Client: My target is the flagellar protein FlgN from Rhodospirillales: MEQAEQQTEMQKKISDYQEILLTFAELLQEENQALRDYNVVRVSEMYEQKAQIVSVYRNLVAYFIKNQHALASMDDEAKATLKQNSLKLDELLRENDLLLKTRMETSKSVIGSIVNVAKMTSKSNSTSYGAQGQFNQPDNQHSAIAVNRTL

The starting design is an 83-residue minibinder: MSRAEQIARAVREKLSPEEREKIAAQIRAIPHLAGSLPSGPREEFLEEFAEEVAELLLEVLPDDGFTKEDVLDYIRALLAAAQ

The predicted pose of the binder on its target:
């Protein structure tokens, strides 16, 4: 009775692990595409699903680290497929991390470029008038910019 | 006038409306990206961005008007409002 229950639990864990590798990879493929498309709203919408998948994945990895003999019960073709899917997931996770970091660096670089141009204009300290020229005025807005809308 | 309003006014004097909108668009996107991260890493991602942007903005603001911490609080508020 106890060994039959343990064998049944082990087989369910193997099945769950096979499934979670594919499910996680599919989610990351979609998230990585959204990041490449600059669709940040879509990325934010995926967070709850991602968090749940990551939790299940981590629990299964912890189970197999503690119960390494469970994988030995798989046939060689199933083991090879599991390894291939695990390597694919690792690639998608690495790409995901890189895409997030790249998007932040791009944002910082865009802001830095704008700031550098503004610094050069301020440092020149000169205002040029052409015959009909008008210098820039930052207060030509029609409405007050709300505090919560940005700069 | 609040410190945030003072910074916003100083930014309007130094940056054109087009420049401000480009910066604002970058700031608005960051909380959505951070939304893909769990608690802990998410806050670190937001804080790293806020610190670097505050350093950049301080470079265009009057030298004697604002501290880095003043500008950092302003950016933190903008990020919070965009979430």
């Amino acid at each position: 009775m106890e060994q039959a229950e343990q064998q049944t639990e082990m087989q369910k864990k193997i099945s769950d692990y096979q499934e979670i590798l594919l499910t996680f990879a599919e989610l990351l493929q979609e998230e990585n595409q959204a990041l490449r498309d600059y669709n940040v709203v879509r990325v934010s919408e995926m967070y709850e699903q991602k968090a749940q998948i990551v939790s299940v994945y981590r629990n299964l990895v912890a189970y197999f680290i503690k119960n390494q003999h469970a994988l030995a019960s798989m046939d060689d073709e199933a083991k090879a497929t599991l390894k291939q899917n695990s390597l694919k997931l690792d690639e998608l996770l690495r790409e995901n991390d890189l895409l997030l970091k790249t998007r932040m660096e791009t944002s910082k670089s865009v802001i830095g470029s704008i700031v550098n141009v503004a610094k050069m204009t301020s440092k020149s300290n000169s205002t040029s008038y052409g015959a009909q020229g008008q210098f820039n005025q930052p207060d030509n807005q029609h409405s007050a910019i709300a505090v919560n809308r940005t700069l | 006038m609040s410190r945030a309003e003072q910074i916003a006014r100083a930014v309007r004097e130094k940056l054109s409306p087009e420049e401000r909108e480009k910066i604002a668009a970058q700031i608005r996107a960051i909380p959505h990206l951070a939304g893909s991260l769990p608690s802990g890493p998410r806050e670190e991602f937001l804080e790293e961005f806020a610190e670097e942007v505050a350093e950049l903005l301080l470079e265009v603001l009057p030298d004697d008007g604002f501290t880095k911490e003043d500008v950092l609080d302003y950016i933190r508020a903008l990020l919070a409002a965009a979430q």

What does the site look like?

Consultant: Binder helices 2 and 3 lie against a helical stretch of FlgN, covering its hydrophobic Leu100, Met104, Ile111 and Ile114. Binder Gln26 hydrogen-bonds to target Ser107, and binder glutamates form salt bridges with target Lys108 and Lys119. Helices 1 and 4 touch the target's last residue, Leu151. Every structure and effect on binding here is computed, with none measured by experiment.

Client: What does Q26H/F49Q do to the binder?

Consultant: It is predicted to diminish binding sharply. Binder Gln26 originally bonds to target Ser107, while Phe49, on helix 3, rests against target Met104, Lys108 and Ile111. The variant cannot be placed reliably, so its contacts are unknown, and neither substitution can be singled out.

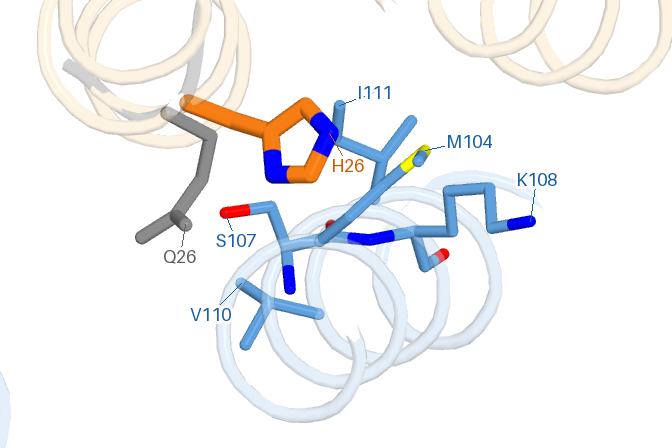
Q26H is laid onto the earlier pose, with the old side chain gray, the new one orange, and target Met104, Ser107, Lys108, Val110 and Ile111 blue. Throughout, dashed lines are the polar contacts of just the one model drawn; the description keeps to bonds found in a majority of the models.

Client: And Q26F alone?

Consultant: This too is predicted to diminish binding greatly. The ring keeps glutamine's target neighbours, Ser107, Val110 and Ile111, and reaches target Ile145, but the hydrogen bond disappears and the binder shifts. Extra hydrophobic bulk seems a poor exchange for that polar contact.

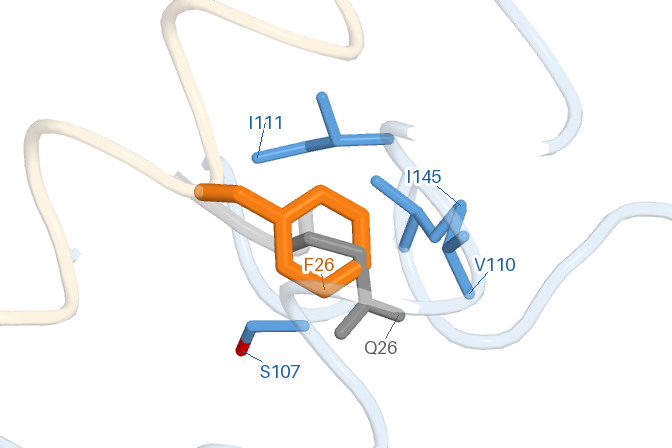
Q26F is shown with target Ser107, Val110, Ile111 and Ile145.

Client: How does R28Y/Y74V fare?

Consultant: Predicted binding is greatly diminished. In the starting design, Arg28 on helix 2 grazes target Arg149, and Tyr74 on helix 4 leans on target Leu151. Valine has much less reach than tyrosine, but with two substitutions and no dependable pose, the cause stays open.

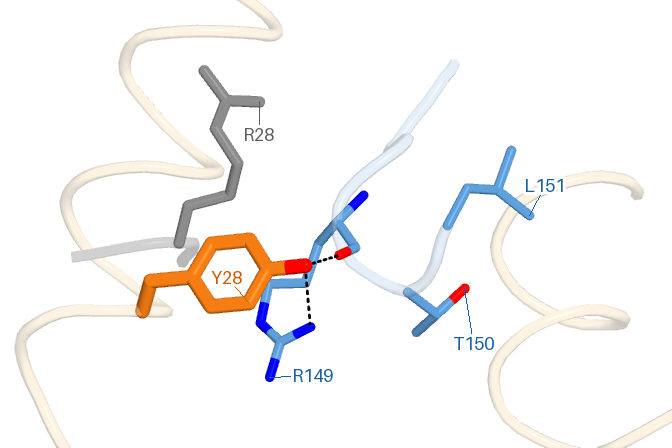
R28Y appears beside target Arg149, Thr150 and Leu151.

Client: What about E19Q, on helix 2?

Consultant: Binding is predicted to stay about the same. Glutamine lies against target Ile114 as glutamate does, suggesting that this contact does not need the charge. Binder Val11 also loses touch with target Leu151, at no evident cost.

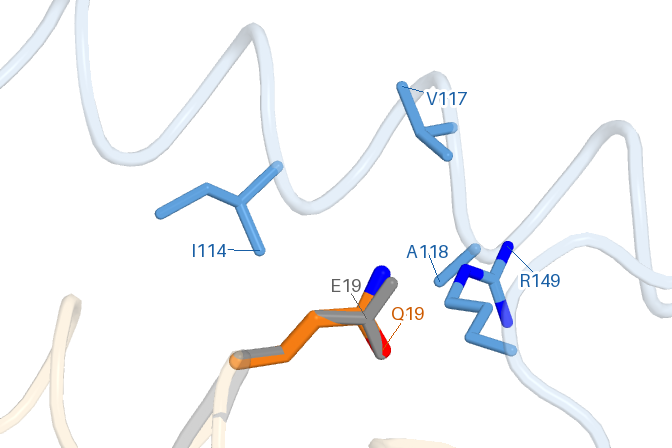
E19Q is overlaid near target Ile114, Val117, Ala118 and Arg149.

Client: What comes of L33Q/E52A?

Consultant: The pair leaves predicted binding essentially unchanged. On helix 2, Gln33 keeps leucine's contact with target Arg103 but trades target Leu100 for Val40. On helix 3, Ala52 still touches target Lys108 but cannot form the salt bridge. The binder shifts and gains contacts, including its Ile30 and Phe49 with target Ser107, which may offset the losses.

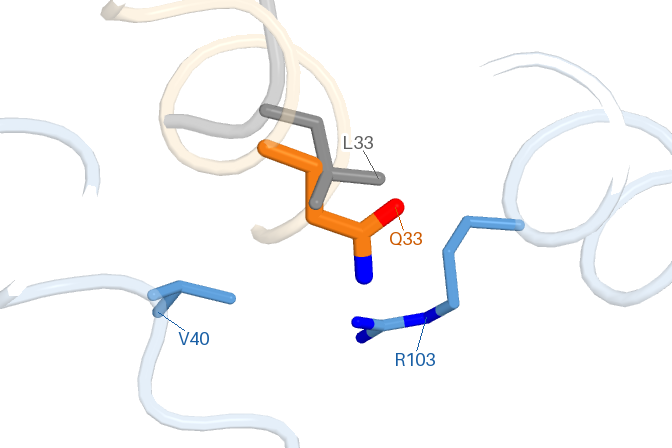
L33Q is shown with target Val40 and Arg103.

Client: And L56Q, on helix 3?

Consultant: Little change in binding is expected. Leucine covers target Ile111 and Gly112. Glutamine keeps the first, gives up the second and hydrogen-bonds to the backbone of target Lys108, apparently an even exchange.

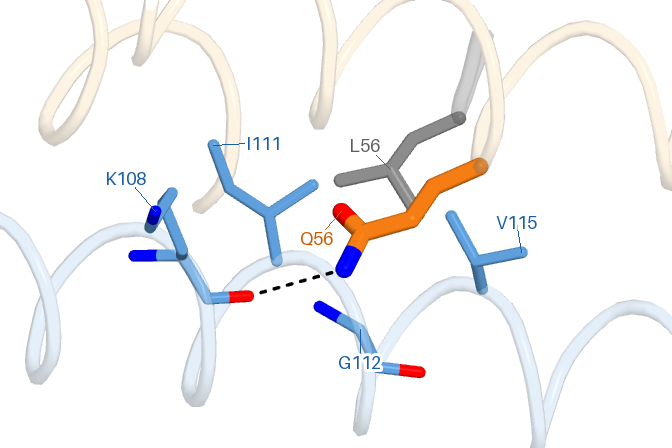
L56Q is drawn among target Lys108, Ile111, Gly112 and Val115.

Client: What is the effect of R12K/I27T?

Consultant: Predicted binding holds level. Neither arginine nor lysine at binder position 12, on helix 1, contacts the target consistently, and position 27 on helix 2 only brushes target Ile111 before and after. Elsewhere, binder Ile30 picks up target Met104 while binder Tyr74 leaves target Leu151.

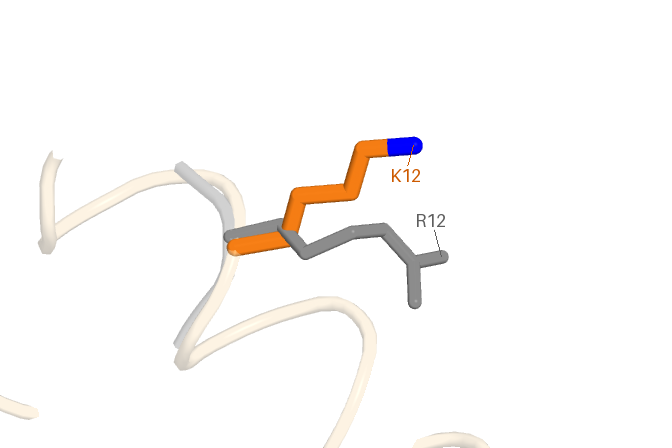
R12K is shown with no target residue near enough to draw.

Client: What does E13Q do?

Consultant: It is predicted to leave binding much as it is. This helix 1 position has no lasting target contact as either glutamate or glutamine, so removing the charge probably disturbs nothing at the interface.

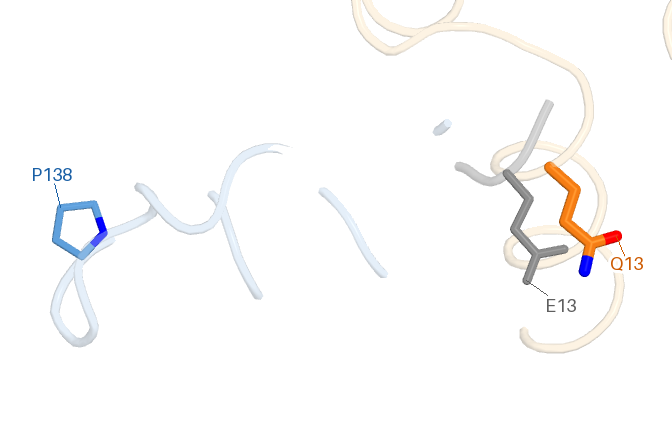
E13Q appears with target Pro138.

Client: How about F49H?

Consultant: That substitution is predicted to diminish binding severely. Histidine still meets target Met104 and Lys108 but loses phenylalanine's contact with target Ile111. The pose moves, and neighbouring binder Glu48 loses both its packing against target Met104 and its salt bridge to Lys108. The smaller, more polar ring seems unable to hold helix 3 in place on this hydrophobic patch.

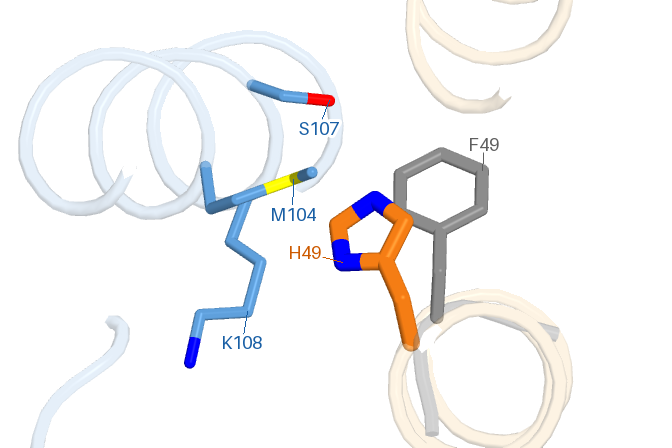
F49H is overlaid beside target Met104, Ser107 and Lys108.

Client: And A29G, on helix 2?

Consultant: Modelled binding hardly moves. Alanine's methyl group rests on target Val40, and glycine leaves only a glancing contact, so this small patch appears dispensable.

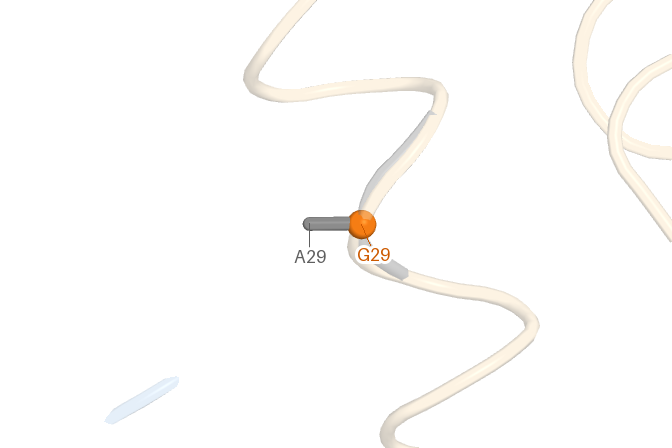
A29G is shown without target residues, none being close enough to draw.

Client: What happens with R12K/L78F?

Consultant: No appreciable change in binding is predicted. Binder Lys12 again finds no steady partner. On helix 4, Phe78 lies against target Arg149 and Thr150, whereas leucine meets Leu151, and binder Pro38 gains contact with target Arg58. The larger side chain seems to relocate the packing without improving it.

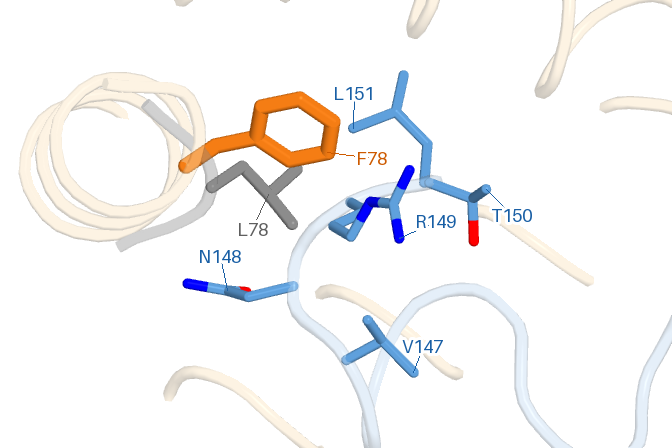
L78F is drawn beside the target stretch from Val147 to Leu151.

Client: What about E19F?

Consultant: Binding is again expected to be similar. The ring retains glutamate's contact with target Ile114 and adds Val117. Since glutamate, glutamine and phenylalanine fare alike, binder position 19 looks permissive. The starting design remains the current lead.

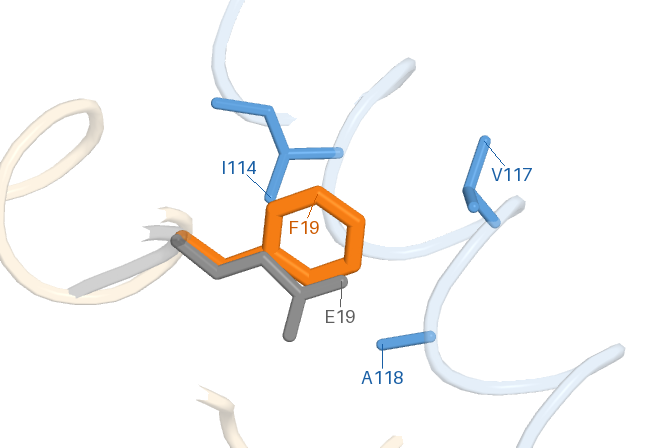
E19F appears with target Ile114, Val117 and Ala118.

Client: How does H32Y/F45L compare?

Consultant: It is predicted to boost binding and becomes the current lead. On helix 2, His32 only skims target Val43 and Ser44, whereas the larger Tyr32 settles against target Ser44 and Tyr47. On helix 3, Phe45 covers target Leu100 and Met104, while Leu45 just grazes Met104.

The binder also shifts: its Gln26 gains a hydrogen bond to target Arg103, its Ile30 and Leu33 reach target Met104, and its Glu48 leaves both Met104 and the like-charged target Glu105. Better aromatic packing and the new seating could both help, but the two substitutions cannot be credited separately.

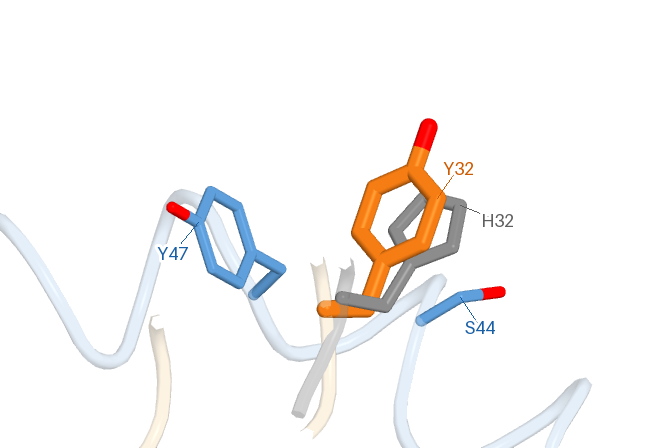
H32Y is overlaid next to target Ser44 and Tyr47.

Client: On that design, what does A4T/Q26F do?

Consultant: It is predicted to diminish binding, so the current lead stands. Position 4, on helix 1, has no steady target contact either way. Binder Phe26 keeps the packing against target Ser107, Val110 and Ile111 but forfeits the hydrogen bonds to Arg103 and Ser107. As the pose shifts, binder Phe49 also loses target Ile111. Given its earlier result alone, Q26F is the likelier cause.

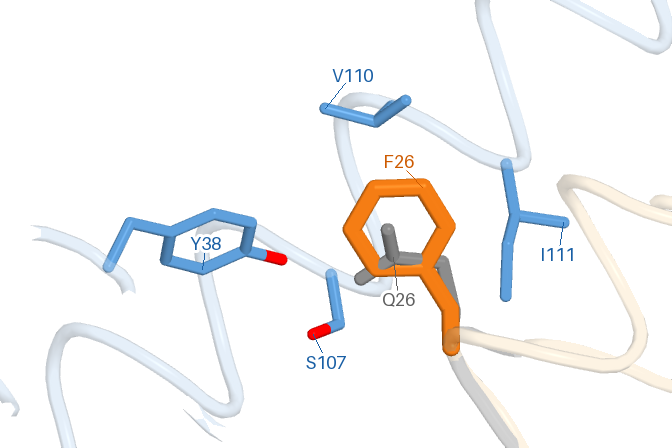
Q26F is shown with target Tyr38, Ser107, Val110 and Ile111.

Client: And E19K/L37F?

Consultant: Predicted binding is on a par with the current lead, and neither substitution is kept. Binder Lys19 still touches target Ile114 despite the reversed charge. In the loop after helix 2, Phe37 retains leucine's contacts with target Asp97 and Leu100 and adds Lys101 and Met104, while binder Ser36 stops packing against target Lys50. A broader footprint is not necessarily a better one.

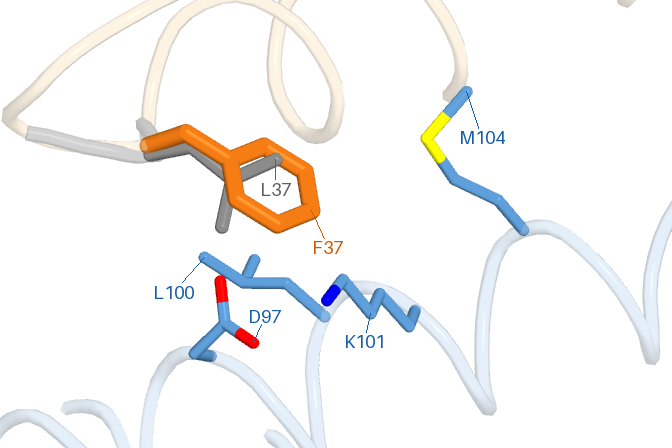
L37F is drawn among target Asp97, Leu100, Lys101 and Met104.

Client: What comes of Q26E?

Consultant: A boost in binding is predicted, making this design the current lead. Glutamate has nearly glutamine's shape, and it keeps the hydrogen bond to target Ser107 and the packing against target Val110 and Ile111. Its negative charge turns the hydrogen bond with target Arg103 into a salt bridge, the likely source of the gain. Elsewhere, binder Ala81 meets target Arg149, and binder Ser36 loses its packing against target Lys50.

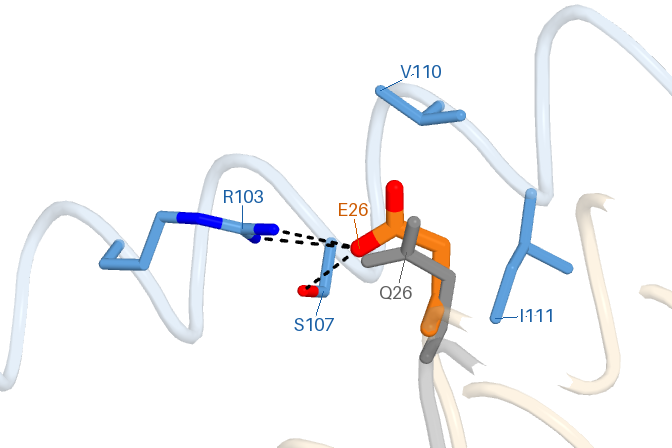
Q26E appears with target Arg103, Ser107, Val110 and Ile111.

Client: And E26A?

Consultant: This is predicted to diminish binding steeply, so Glu26 stays. Alanine still touches target Ser107 and Ile111, but the salt bridge, hydrogen bond and contact with target Val110 all go, and the binder moves. Small and large nonpolar residues both fare poorly here, which points to a need for a polar tip with enough reach.

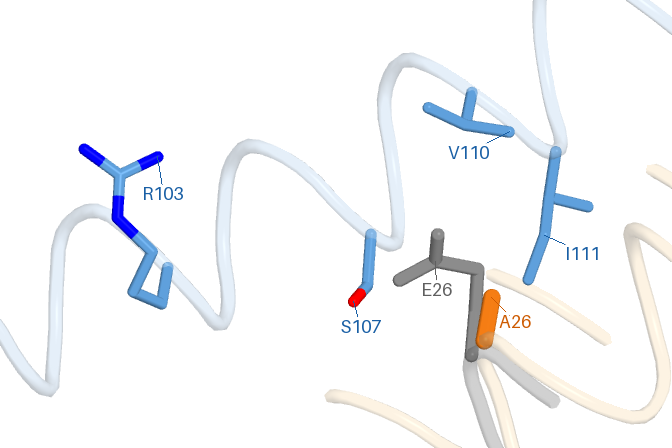
E26A is shown with target Arg103, Ser107, Val110 and Ile111.

Client: What about A81L, on helix 4?

Consultant: It makes no real difference to predicted binding and is not kept. Alanine lies against target Arg149, while leucine, in a shifted pose, only brushes target Leu151. As at binder position 78, added bulk near the target's tail seems to offer little.

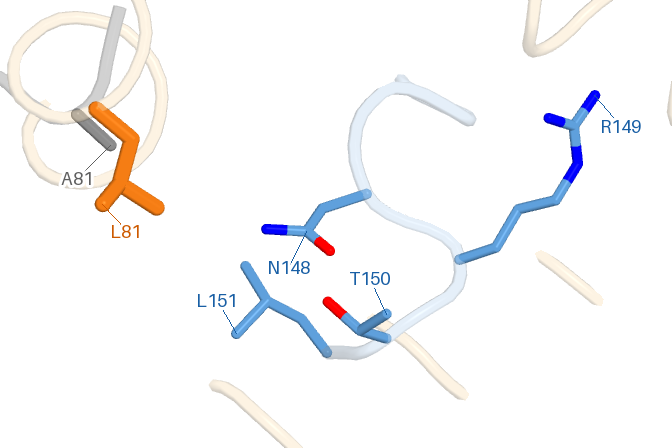
A81L is drawn beside target Asn148, Arg149, Thr150 and Leu151.

Client: How does I30F fare?

Consultant: It is predicted to boost binding and gives a new current lead. Both side chains reach from helix 2 to target Met104. The pose shifts, with binder Leu33, Pro38 and Ala81 losing target Leu100, Val54 and Arg149, respectively. Aromatic rings often pack well against methionine, so the fit may be better, but the contacts alone do not explain the gain.

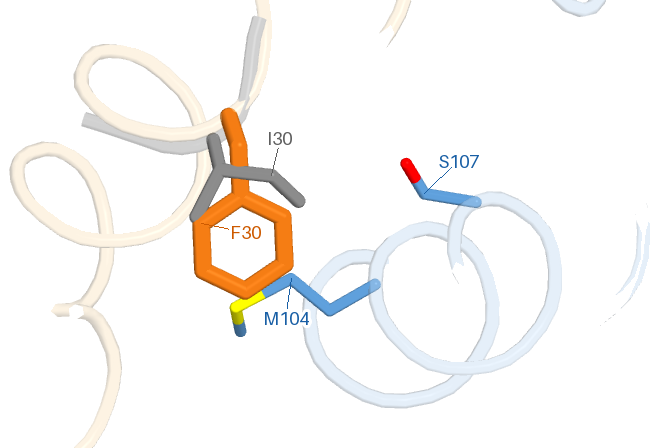
I30F is overlaid near target Met104 and Ser107.

Client: Which design is best overall?

Consultant: The one carrying Q26E/I30F/H32Y/F45L. Together these substitutions are predicted to boost binding greatly over the start, and the interface is modelled with confidence. Its sequence is: MSRAEQIARAVREKLSPEEREKIAAEIRAFPYLAGSLPSGPREELLEEFAEEVAELLLEVLPDDGFTKEDVLDYIRALLAAAQ

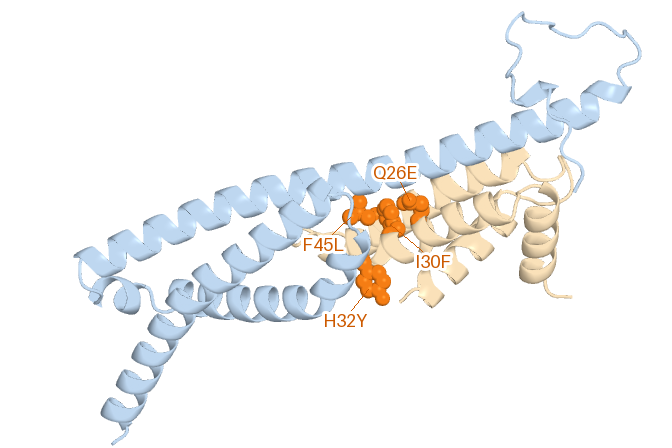
The whole final complex shows the target in pale blue and the binder in pale orange, with side chains that differ from the start as orange spheres.

Client: So what does this target want from a binder?

Consultant: The predictions favor hydrophobic cover along the target helix, with a well-placed acid beside it. Binder position 26 does best as glutamate, pairing with target Arg103 and Ser107. Phenylalanine suits binder position 49, against target Lys108 and Ile111, and position 30, against target Met104. Binder Tyr32, on target Ser44 and Tyr47, and binder Leu45, on target Met104, are supported only as a pair.

Around these, binder Ile23, Val53 and Leu56 cover target Ile111, binder Glu48 and Glu52 pair with target Lys108, and binder Glu59 pairs with target Lys119. Not all of these look essential, since designs with Ala52 or Gln56 hold level. Binder position 19 accepts varied chemistry, and extra bulk at 37, 78 or 81 shows no clear benefit in the designs tried.

Above all, the predictions favor avoiding nonpolar side chains at binder position 26, whether large or small, and smaller, polar replacements for binder Phe49.